The surface at issue here is a sheet edge with a greasy face beside it. One strand near the target's N-terminus lies open along its edge, neighboring strands present a patch of apolar side chains, and loops carrying small polar and charged residues frame the whole. The target is virginiamycin B lyase from unclassified Streptomyces, possibly one domain of it. The binder is a nanobody of 125 residues, whose three variable loops (CDR1, CDR2 and CDR3) do most of the touching. Every structure and every outcome below was computed; the changes in binding are predictions, and nobody measured them.

Target sequence: MSDTPAVQEFAVADRDAGTYGITTGPDGALWLTFVHGGRIRRLTVDGGLTEYPLDSPSCRPAVIAPGPDGALWVTLETGAVARVAP

Starting nanobody: EVQLVESGGGLVQPGGSLRLSCAASGVDLYILEWGWFRQAPGKGREFVATHADTYYGGRTNYADSVKGRFTISRDNAGNSVYLQMNSLRAEDTAVYYCLFSIPSRKTPAIIRIYWGQGTQVTVSS

Predicted starting complex, target first:
Amino acid sequence: MSDTPAVQEFAVADRDAGTYGITTGPDGALWLTFVHGGRIRRLTVDGGLTEYPLDSPSCRPAVIAPGPDGALWVTLETGAVARVAP
Amino acid sequence: EVQLVESGGGLVQPGGSLRLSCAASGVDLYILEWGWFRQAPGKGREFVATHADTYYGGRTNYADSVKGRFTISRDNAGNSVYLQMNSLRAEDTAVYYCLFSIPSRKTPAIIRIYWGQGTQVTVSS
Repeated sequence: MSDTPAVQEFAVADRDAGTYGITTGPDGALWLTFVHGGRIRRLTVDGGLTEYPLDSPSCRPAVIAPGPDGALWVTLETGAVARVAP
Repeated sequence: EVQLVESGGGLVQPGGSLRLSCAASGVDLYILEWGWFRQAPGKGREFVATHADTYYGGRTNYADSVKGRFTISRDNAGNSVYLQMNSLRAEDTAVYYCLFSIPSRKTPAIIRIYWGQGTQVTVSS
């Protein structure tokens, strides 16, 4: 019998963080943006959670998607785009 | 209830091909992040391929070890995701799992990952 559960739940933020974007990255992990506090988090399928702070807590990251160069690209509500190397 | 069922595994000679299928039920496919992982004996689970949500352009990503040999695709009409595996090698021997993830609508700070039961692929002479 497999010891892999059919469904797993992971808490990735407190409820006030403003989870906005989610995508699978080129590394096989899930990447998440949190509008409040200018944060990006990486969640592995095994439950490992790593935070990637942006330059400022006021950046307000929104959409995140893998780009053609093998990095994650994140739109900011400030009008800029950030590039995050995994 | 959400269910994922993998199929299409089996025994194949080096250089051969297999097509894996993952049938989903109890879930709406149009906003899901999809992937394939594999686990060889005595090793951890390894990323194989992902297909990002079509709302964000629907990009595919592959592990370096399978680029050019494996192709992920989906059929929304049949609620199925596929992995076409060509030019198979002994090191591709593993149990292959499909998965998808969605944020919880009720508690959006929680991510759910759904896994299938796995299908065995064995590449041997």

Residues were counted sequentially along each chain, not by an antibody numbering scheme. In the starting model, CDR3 of the binder ran beside the target strand from A6 to A13. The binder's A109, I111, I113 and W115 paired backbone to backbone with the target's V12, F10, Q8 and A6. The side chains of I111 and I113 covered apolar target residues, among them L30, L32, L43 and V45. R112 formed a salt bridge with the target's E9. In CDR1, E33 hydrogen-bonded to T24, while R59 at the end of CDR2 reached P66. Each trial below changed the working design, meaning the best design so far.

Trial 1 combined E to D at position 33 in CDR1 with S to K at position 101 in CDR3. E33 had hydrogen-bonded to T24 of the target, through both its side chain and its backbone, and S101 had made only slight contact with L30. The pair was predicted to weaken binding, so the working design stayed as it was. The model gave no dependable placement for the variant, so its new contacts cannot be read. One plausible reason is that D, the shorter acid, could not reach T24 as E had.

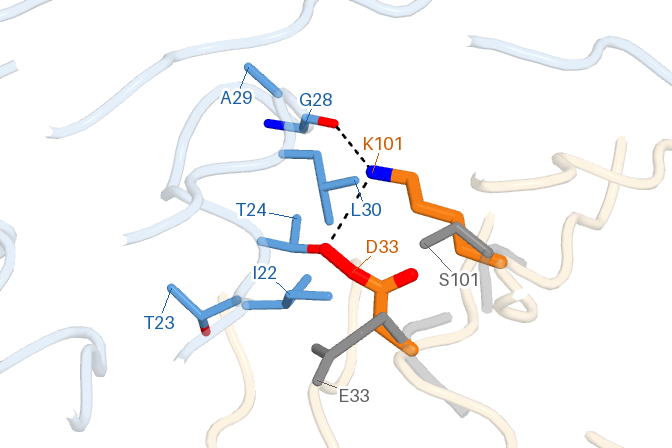
E to D at position 33 and S to K at position 101, with the old side chains in gray, the new ones in orange, and target residues including T24 and L30 in blue. The close-ups each come from a single predicted structure, whose polar contacts are dashed; the discussion ignores those that don't recur across predictions.

Trial 2 brought three substitutions: Y to R at position 55 in CDR2, P to I at position 103 in CDR3, and I to F at position 113 in CDR3. Y55 and P103 had no lasting contact with the target, whereas I113 paired with the backbone of Q8 and lay against F10, L30 and V45. Relative to the working design, predicted binding improved, and all three were carried forward. F113 kept the backbone pairing and added L43 to its apolar contacts. I103 grazed I22, and R55 still touched nothing steadily. The larger aromatic side chain probably covered the greasy patch more fully, though the three changes share the credit.

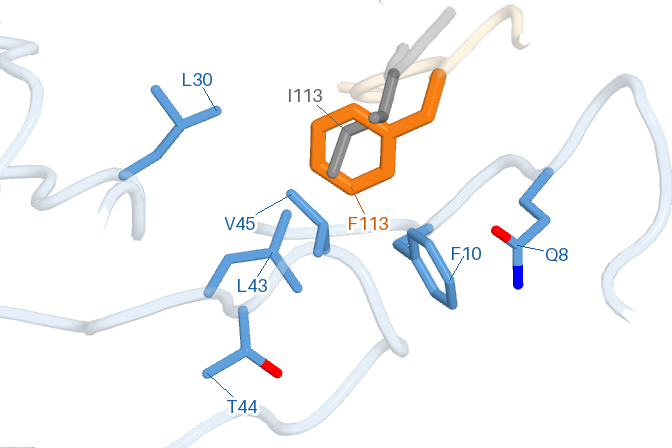
I to F at position 113, beside the target's Q8, F10, L30, L43 and V45.

Trial 3 paired Y to F at position 56 in CDR2 with Y to R at position 114 in CDR3. Y56 had rested on the target's I22, and Y114 on its V7. Binding was evaluated in the model for this pair, which was predicted to hurt it badly; neither substitution was kept. No trustworthy pose emerged, so the new contacts are unknown. A likely cost was the positive charge placed where an aromatic ring had covered apolar V7.

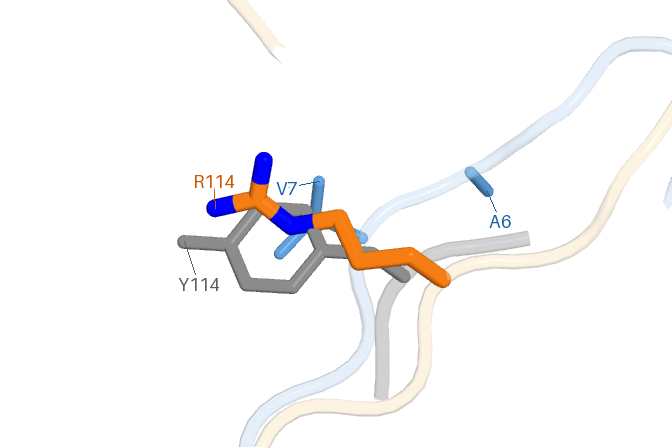
Y to R at position 114, near the target's A6 and V7.

Trial 4 returned to position 33, now with E to M, and added A to T at position 52 in CDR2. E33 was hydrogen-bonded to the target's T24, and A52 had no steady partner. Together they were predicted to improve binding, and both joined the working design. M33 gave up the hydrogen bond but packed against T24 and L30, and T52 lightly touched T24. The binder's N-terminal stretch also came into contact: V2 met P5, Q3 met D3, and L4 paired with the backbone of D3. T50 lost its packing on T24. An uncharged, flexible side chain probably suited L30 better than an acid did, but the effect of T52 was not separated.

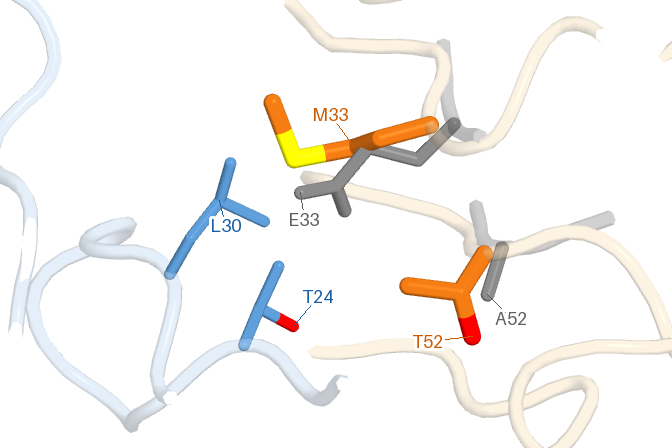
E to M at position 33 and A to T at position 52, near the target's T24 and L30.

Trial 5 tested Y to E at position 30 in CDR1 together with R to T at position 105 in CDR3. Y30 made no lasting contact, while the side chain of R105 hydrogen-bonded to the backbone of the target's T19. Relative to the working design, predicted binding deteriorated, and the pair was dropped. Neither E30 nor T105 held a steady contact, and the N-terminal contacts of V2, Q3 and L4 disappeared as well. Losing that whole edge may account for the decline, though the model does not show which substitution caused it.

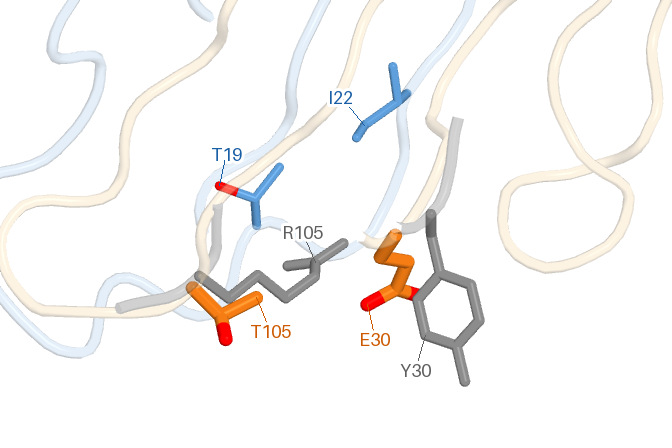
R to T at position 105 and Y to E at position 30, near the target's T19 and I22.

Trial 6 joined T to S at position 52 with F to I at position 113. T52 only brushed T24, while F113 lay against F10, L30, L43 and V45 of the target. Binding was evaluated in the model for the pair, which was predicted to hurt it, and the working design kept T52 and F113. S52 still brushed T24. I113 held the backbone pairing with Q8 but touched only F10 and V45 with its side chain, and F47 lost P26. The smaller side chain probably left part of the apolar patch uncovered.

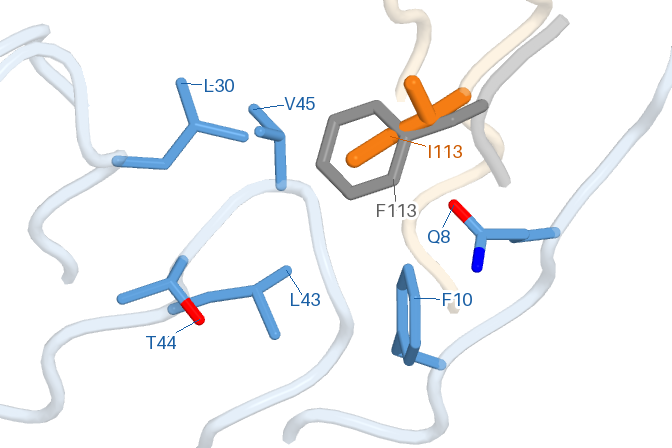
F to I at position 113, beside the target's Q8, F10, L30, L43 and V45.

Trial 7 changed two neighbors in CDR3, P to G at position 108 and A to V at position 109. P108 had grazed A13, and A109 paired through its backbone with V12 and A13 of the target. The two together were predicted to improve binding, and both were carried forward. V109 kept the pairing and now packed on V12, A13, T19 and F34. G108 grazed A13, D14 and R15. Elsewhere T50 regained its packing on T24, while T107 lost its packing on R15. The added apolar bulk of V109 is the likeliest source of the gain, although G108 was never tested alone.

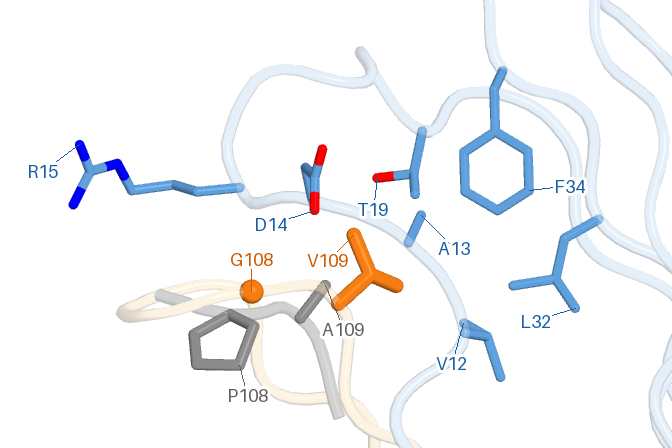
A to V at position 109 and P to G at position 108, with target residues including V12, A13, T19 and F34.

Trial 8 took W to M at position 34 in CDR1 and F to R at position 113. W34 had no steady contact with the target, and F113 filled the space by F10, L30, L43 and V45. Relative to the working design, predicted binding deteriorated severely, and both were rejected. The model could not settle the variant's placement. Putting a charged side chain among apolar ones is the probable problem, with some doubt left by the change at position 34.

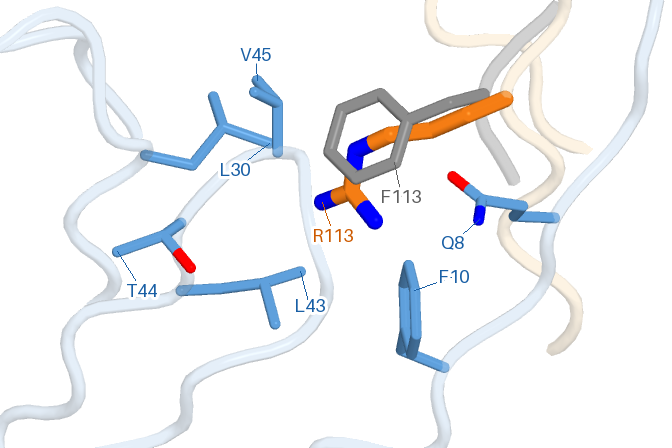
F to R at position 113, the variant laid onto the earlier design's pose, near the target's F10, L30, L43 and V45.

Trial 9 moved to CDR2, with T to F at position 54 and G to I at position 57. Neither T54 nor G57 had touched the target steadily. Binding was evaluated in the model for the two, which were predicted to help it, and both entered the working design. F54 lay across T19, Y20, G21 and I22. The side chain of R55, idle until then, hydrogen-bonded to the backbone of T19 and Y20. I57 gained nothing steady, Y56 let go of I22, and I111 let go of L30. The aromatic ring likely gave this part of the target a broad surface to rest against, though I57 came along with it.

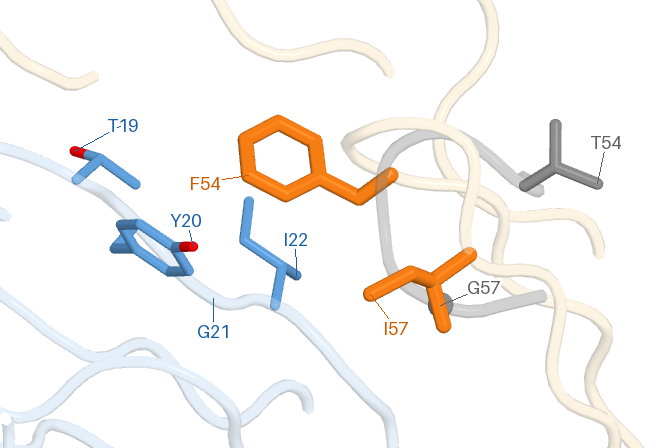
T to F at position 54 and G to I at position 57, the old binder laid onto the new pose, near the target's T19, Y20, G21 and I22.

Trial 10 combined L to V at position 32 in CDR1 with F to W at position 113. L32 packed on the target's I22, and F113 on F10, L30, L43 and V45. The pair was predicted to weaken binding, so L32 and F113 stayed. V32 still met I22. W113 kept its backbone pairing but exchanged L30 for T44, while I111 picked up L30. The bulkier W may simply have been too large to settle as F had.

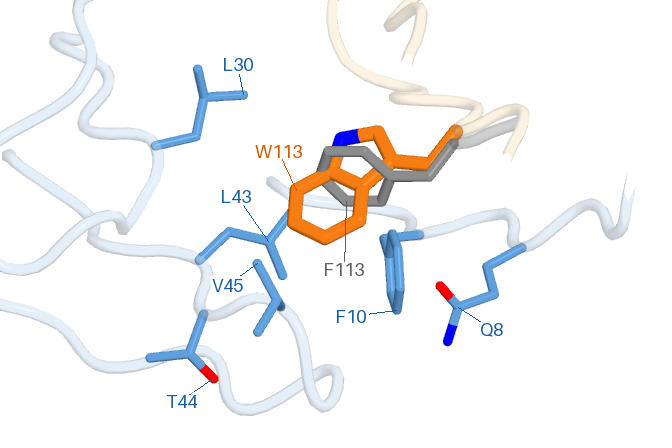
F to W at position 113, beside the target's Q8, F10, L30, L43, T44 and V45.

Trial 11 tried M to I at position 33 and I to Y at position 111 in CDR3. M33 packed on L30; I111 paired with the backbone of F10 and packed on V12 and L43. Relative to the working design, predicted binding deteriorated greatly, and neither was adopted. Y111 actually touched more of the target, adding I22, L30 and L32, and I33 still met L30. Yet L32 lost I22, T52 lost T23, and F54 lost T19. The large ring may have crowded its neighbors, which is a reminder that more contacts at one residue do not guarantee a better interface.

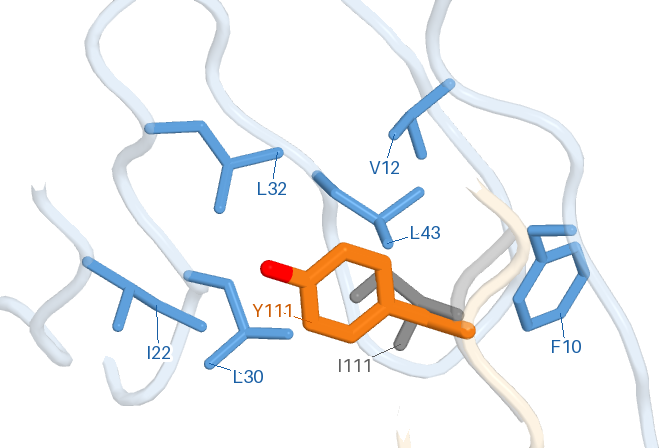
I to Y at position 111, with target residues including F10, V12, I22, L30, L32 and L43.

Trial 12 made three substitutions: F to I at position 54, R to G at position 55, and F to I at position 113. F54 covered T19 through I22, R55 hydrogen-bonded to the backbone of T19 and Y20, and F113 sat in the apolar patch. Binding was evaluated in the model for the trio, which was predicted to hurt it badly; the working design was unchanged. I54 kept only I22, G55 kept nothing, and I113 lost L30 and L43. T52 and R59 also lost contacts, with T23 and A65. Less side-chain surface at all three sites probably contributed, in shares that cannot be divided.

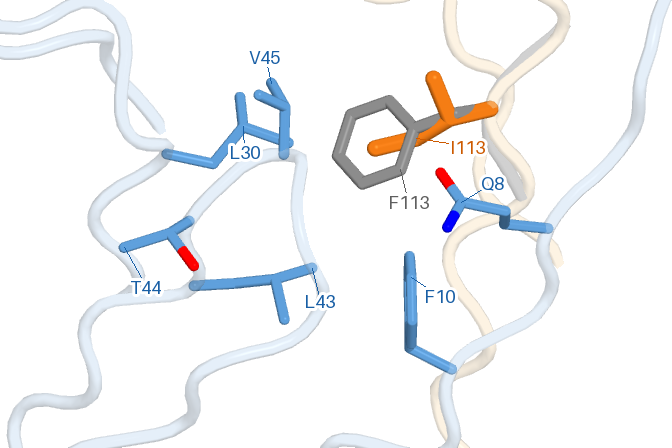
F to I at position 113, beside the target's Q8, F10, L30, L43 and V45.

Trial 13 tested R to H at position 59 in CDR2 with I to V at position 111. R59 packed on A65 of the target, and I111 on V12 and L43 besides its pairing with F10. The pair was predicted to have no real effect on binding, and the working design was retained. H59 moved to P66, V111 kept all of its predecessor's contacts, and F54 lost T19. V is nearly as apolar as I and only slightly smaller, which may be why position 111 accepted it.

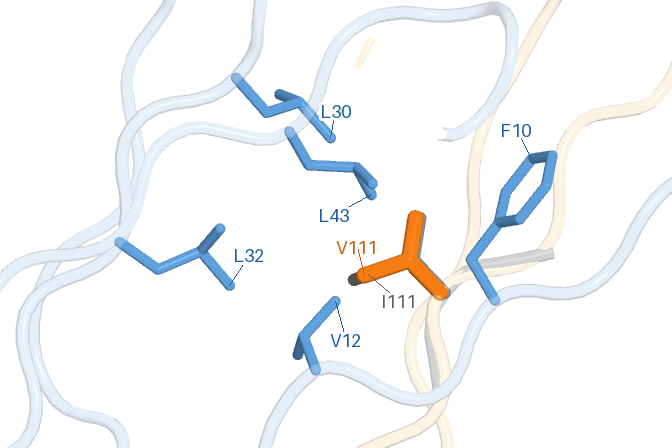
I to V at position 111, with the target's F10, V12, L30, L32 and L43.

Trial 14 placed S to R at position 101 alongside T to D at position 107, both in CDR3. S101 grazed L30, and T107 grazed R15. Relative to the working design, predicted binding deteriorated greatly, and neither was kept. R101 gained a hydrogen bond to T24 and packed on L30, while D107 merely grazed R15. In exchange L32 lost I22, T50 lost its hydrogen bond to T24, and T52 lost T23. A long, charged side chain at position 101 may have displaced these neighbors, though D107 could also have played a part.

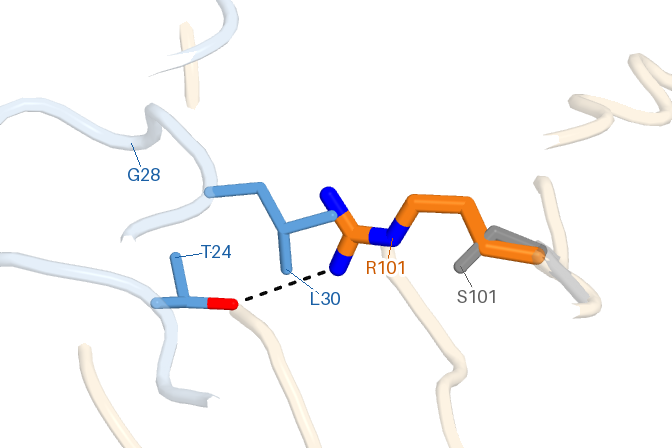
S to R at position 101, near the target's T24, G28 and L30.

Trial 15 combined R to N at position 59, L to I at position 99 in CDR3, and F to G at position 113. R59 packed on A65, L99 grazed V45, and F113 held its place against F10, L30, L43 and V45. Binding was evaluated in the model for the three, which were predicted to hurt it badly, and all were set aside. N59 gained a hydrogen bond to T23 and touched A65 and P66; I99 behaved like L99. G113 retained only the backbone pairing with Q8, and V2 and L4 lost their hold on D3 and P5. Removing the side chain from the apolar patch is the most likely cause.

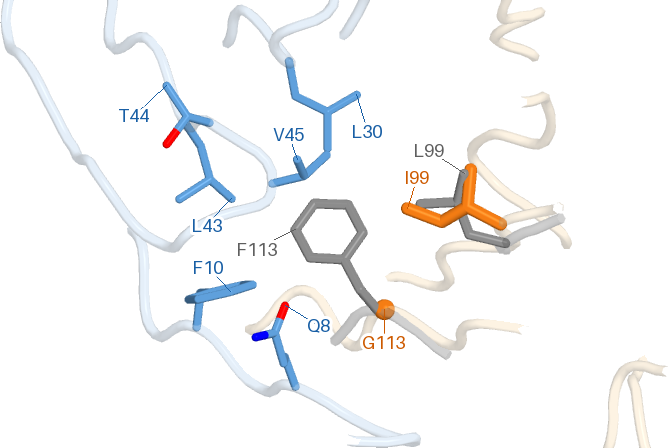
F to G at position 113 and L to I at position 99, near the target's Q8, F10, L30, L43 and V45.

Trial 16 paired L to T at position 32 with V to I at position 109. L32 rested on I22, and V109 on V12, A13 and F34. The pair was predicted to leave binding unchanged, and the working design stood. T32 lost its contact, but I103 picked up I22. I109 reproduced every contact of V109, as might be expected of another branched apolar side chain.

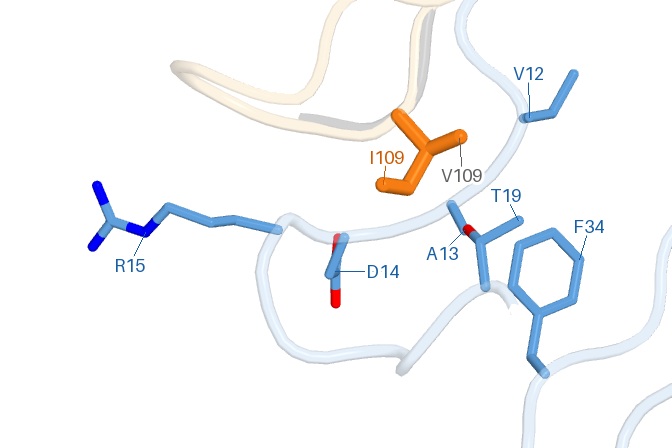
V to I at position 109, with target residues including V12, A13, T19 and F34.

Trial 17 tested L to I at position 32 with T to E at position 107. L32 packed on I22, and T107 grazed R15. Relative to the working design, predicted binding improved, and both were carried forward. I32 packed on I22 as before, and E107 grazed R15 as before, so the contacts do not explain the gain. E does carry the opposite charge to R15, but so did D107 in trial 14, where the combination failed.

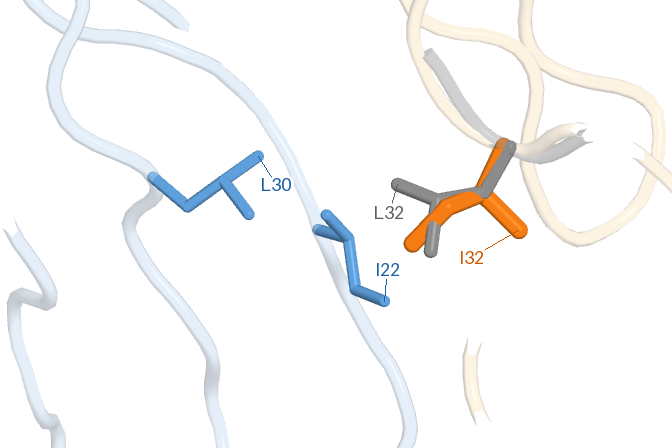
L to I at position 32, near the target's I22 and L30.

Trial 18 combined F to Y at position 54 with R to T at position 105. F54 covered T19, Y20, G21 and I22, and R105 by now only grazed R15 and T19. Binding was evaluated in the model for the pair, which was predicted neither to help nor to hurt it; the working design was left alone. Y54 held all four contacts, and T105 still grazed R15. Keeping an aromatic ring at position 54 probably preserved the packing.

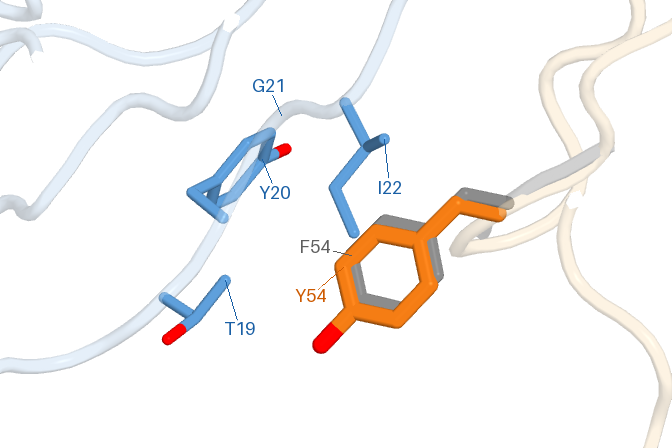
F to Y at position 54, with the target's T19, Y20, G21 and I22.

Trial 19 changed three positions: F to L at 54, I to G at 110, and I to T at 111. F54 lay on T19 through I22, I110 packed on E9, and I111 paired with F10 and packed on V12, L30, L32 and L43. The trio was predicted to weaken binding greatly, and the working design remained. The model offered no reliable placement to inspect. Losing apolar surface at several contact points at once is a reasonable explanation, but no single position can be blamed.

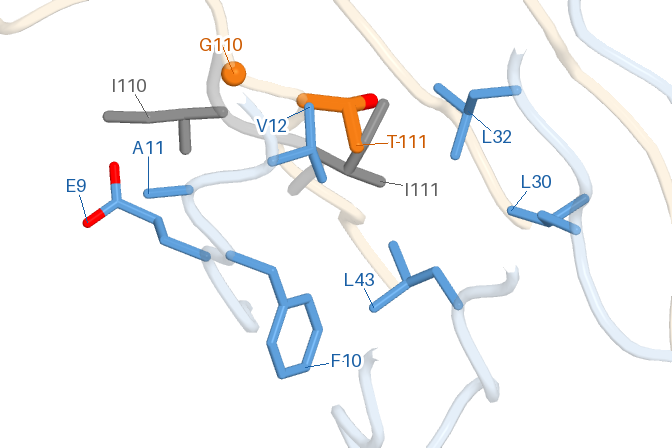
I to T at position 111 and I to G at position 110, with target residues including E9, F10, V12, L30, L32 and L43.

The best design overall was therefore the one formed in trial 17, with a large predicted improvement over the start.

Final nanobody: EVQLVESGGGLVQPGGSLRLSCAASGVDLYIIMWGWFRQAPGKGREFVATHTDFRYIGRTNYADSVKGRFTISRDNAGNSVYLQMNSLRAEDTAVYYCLFSIISRKEGVIIRFYWGQGTQVTVSS

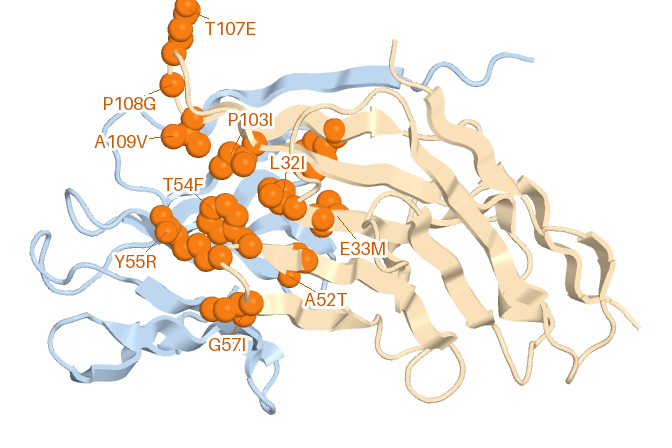
The whole final complex, with the target in pale blue, the binder in pale orange, and the side chains that differ from the start as orange spheres.

What does this target want from a binder? The predictions favor a CDR3 that pairs along the strand from A6 to A13 while turning apolar side chains toward the sheet. Position 113 gave the most consistent lesson. F was favored against F10, L30, L43 and V45; I, W, R and G all appeared in losing combinations. Position 111 wanted a compact apolar residue: I served, V seemed equivalent, and Y and T came with large losses, though never alone. At position 109, V or I suited V12, A13 and F34. R112 was never varied, but its salt bridge with E9 lasted from start to finish and is worth keeping.

In CDR2, position 54 favored an aromatic residue over T19 to I22, with F and Y about equal and the aliphatic I and L found only in failures with other changes. R55 supported it by hydrogen-bonding to the backbone of T19 and Y20. In CDR1, M at position 33 looked better than an acid near L30, and I at position 32 was acceptable against I22, its own benefit unproven.

The predictions advise against charge in the apolar patch at position 113, and probably against R at position 114 near V7. They also favor leaving S101 small, since K and R there both accompanied losses. The benefit of E107 remains uncertain. Finally, a new contact is worth having only if the neighboring contacts survive it.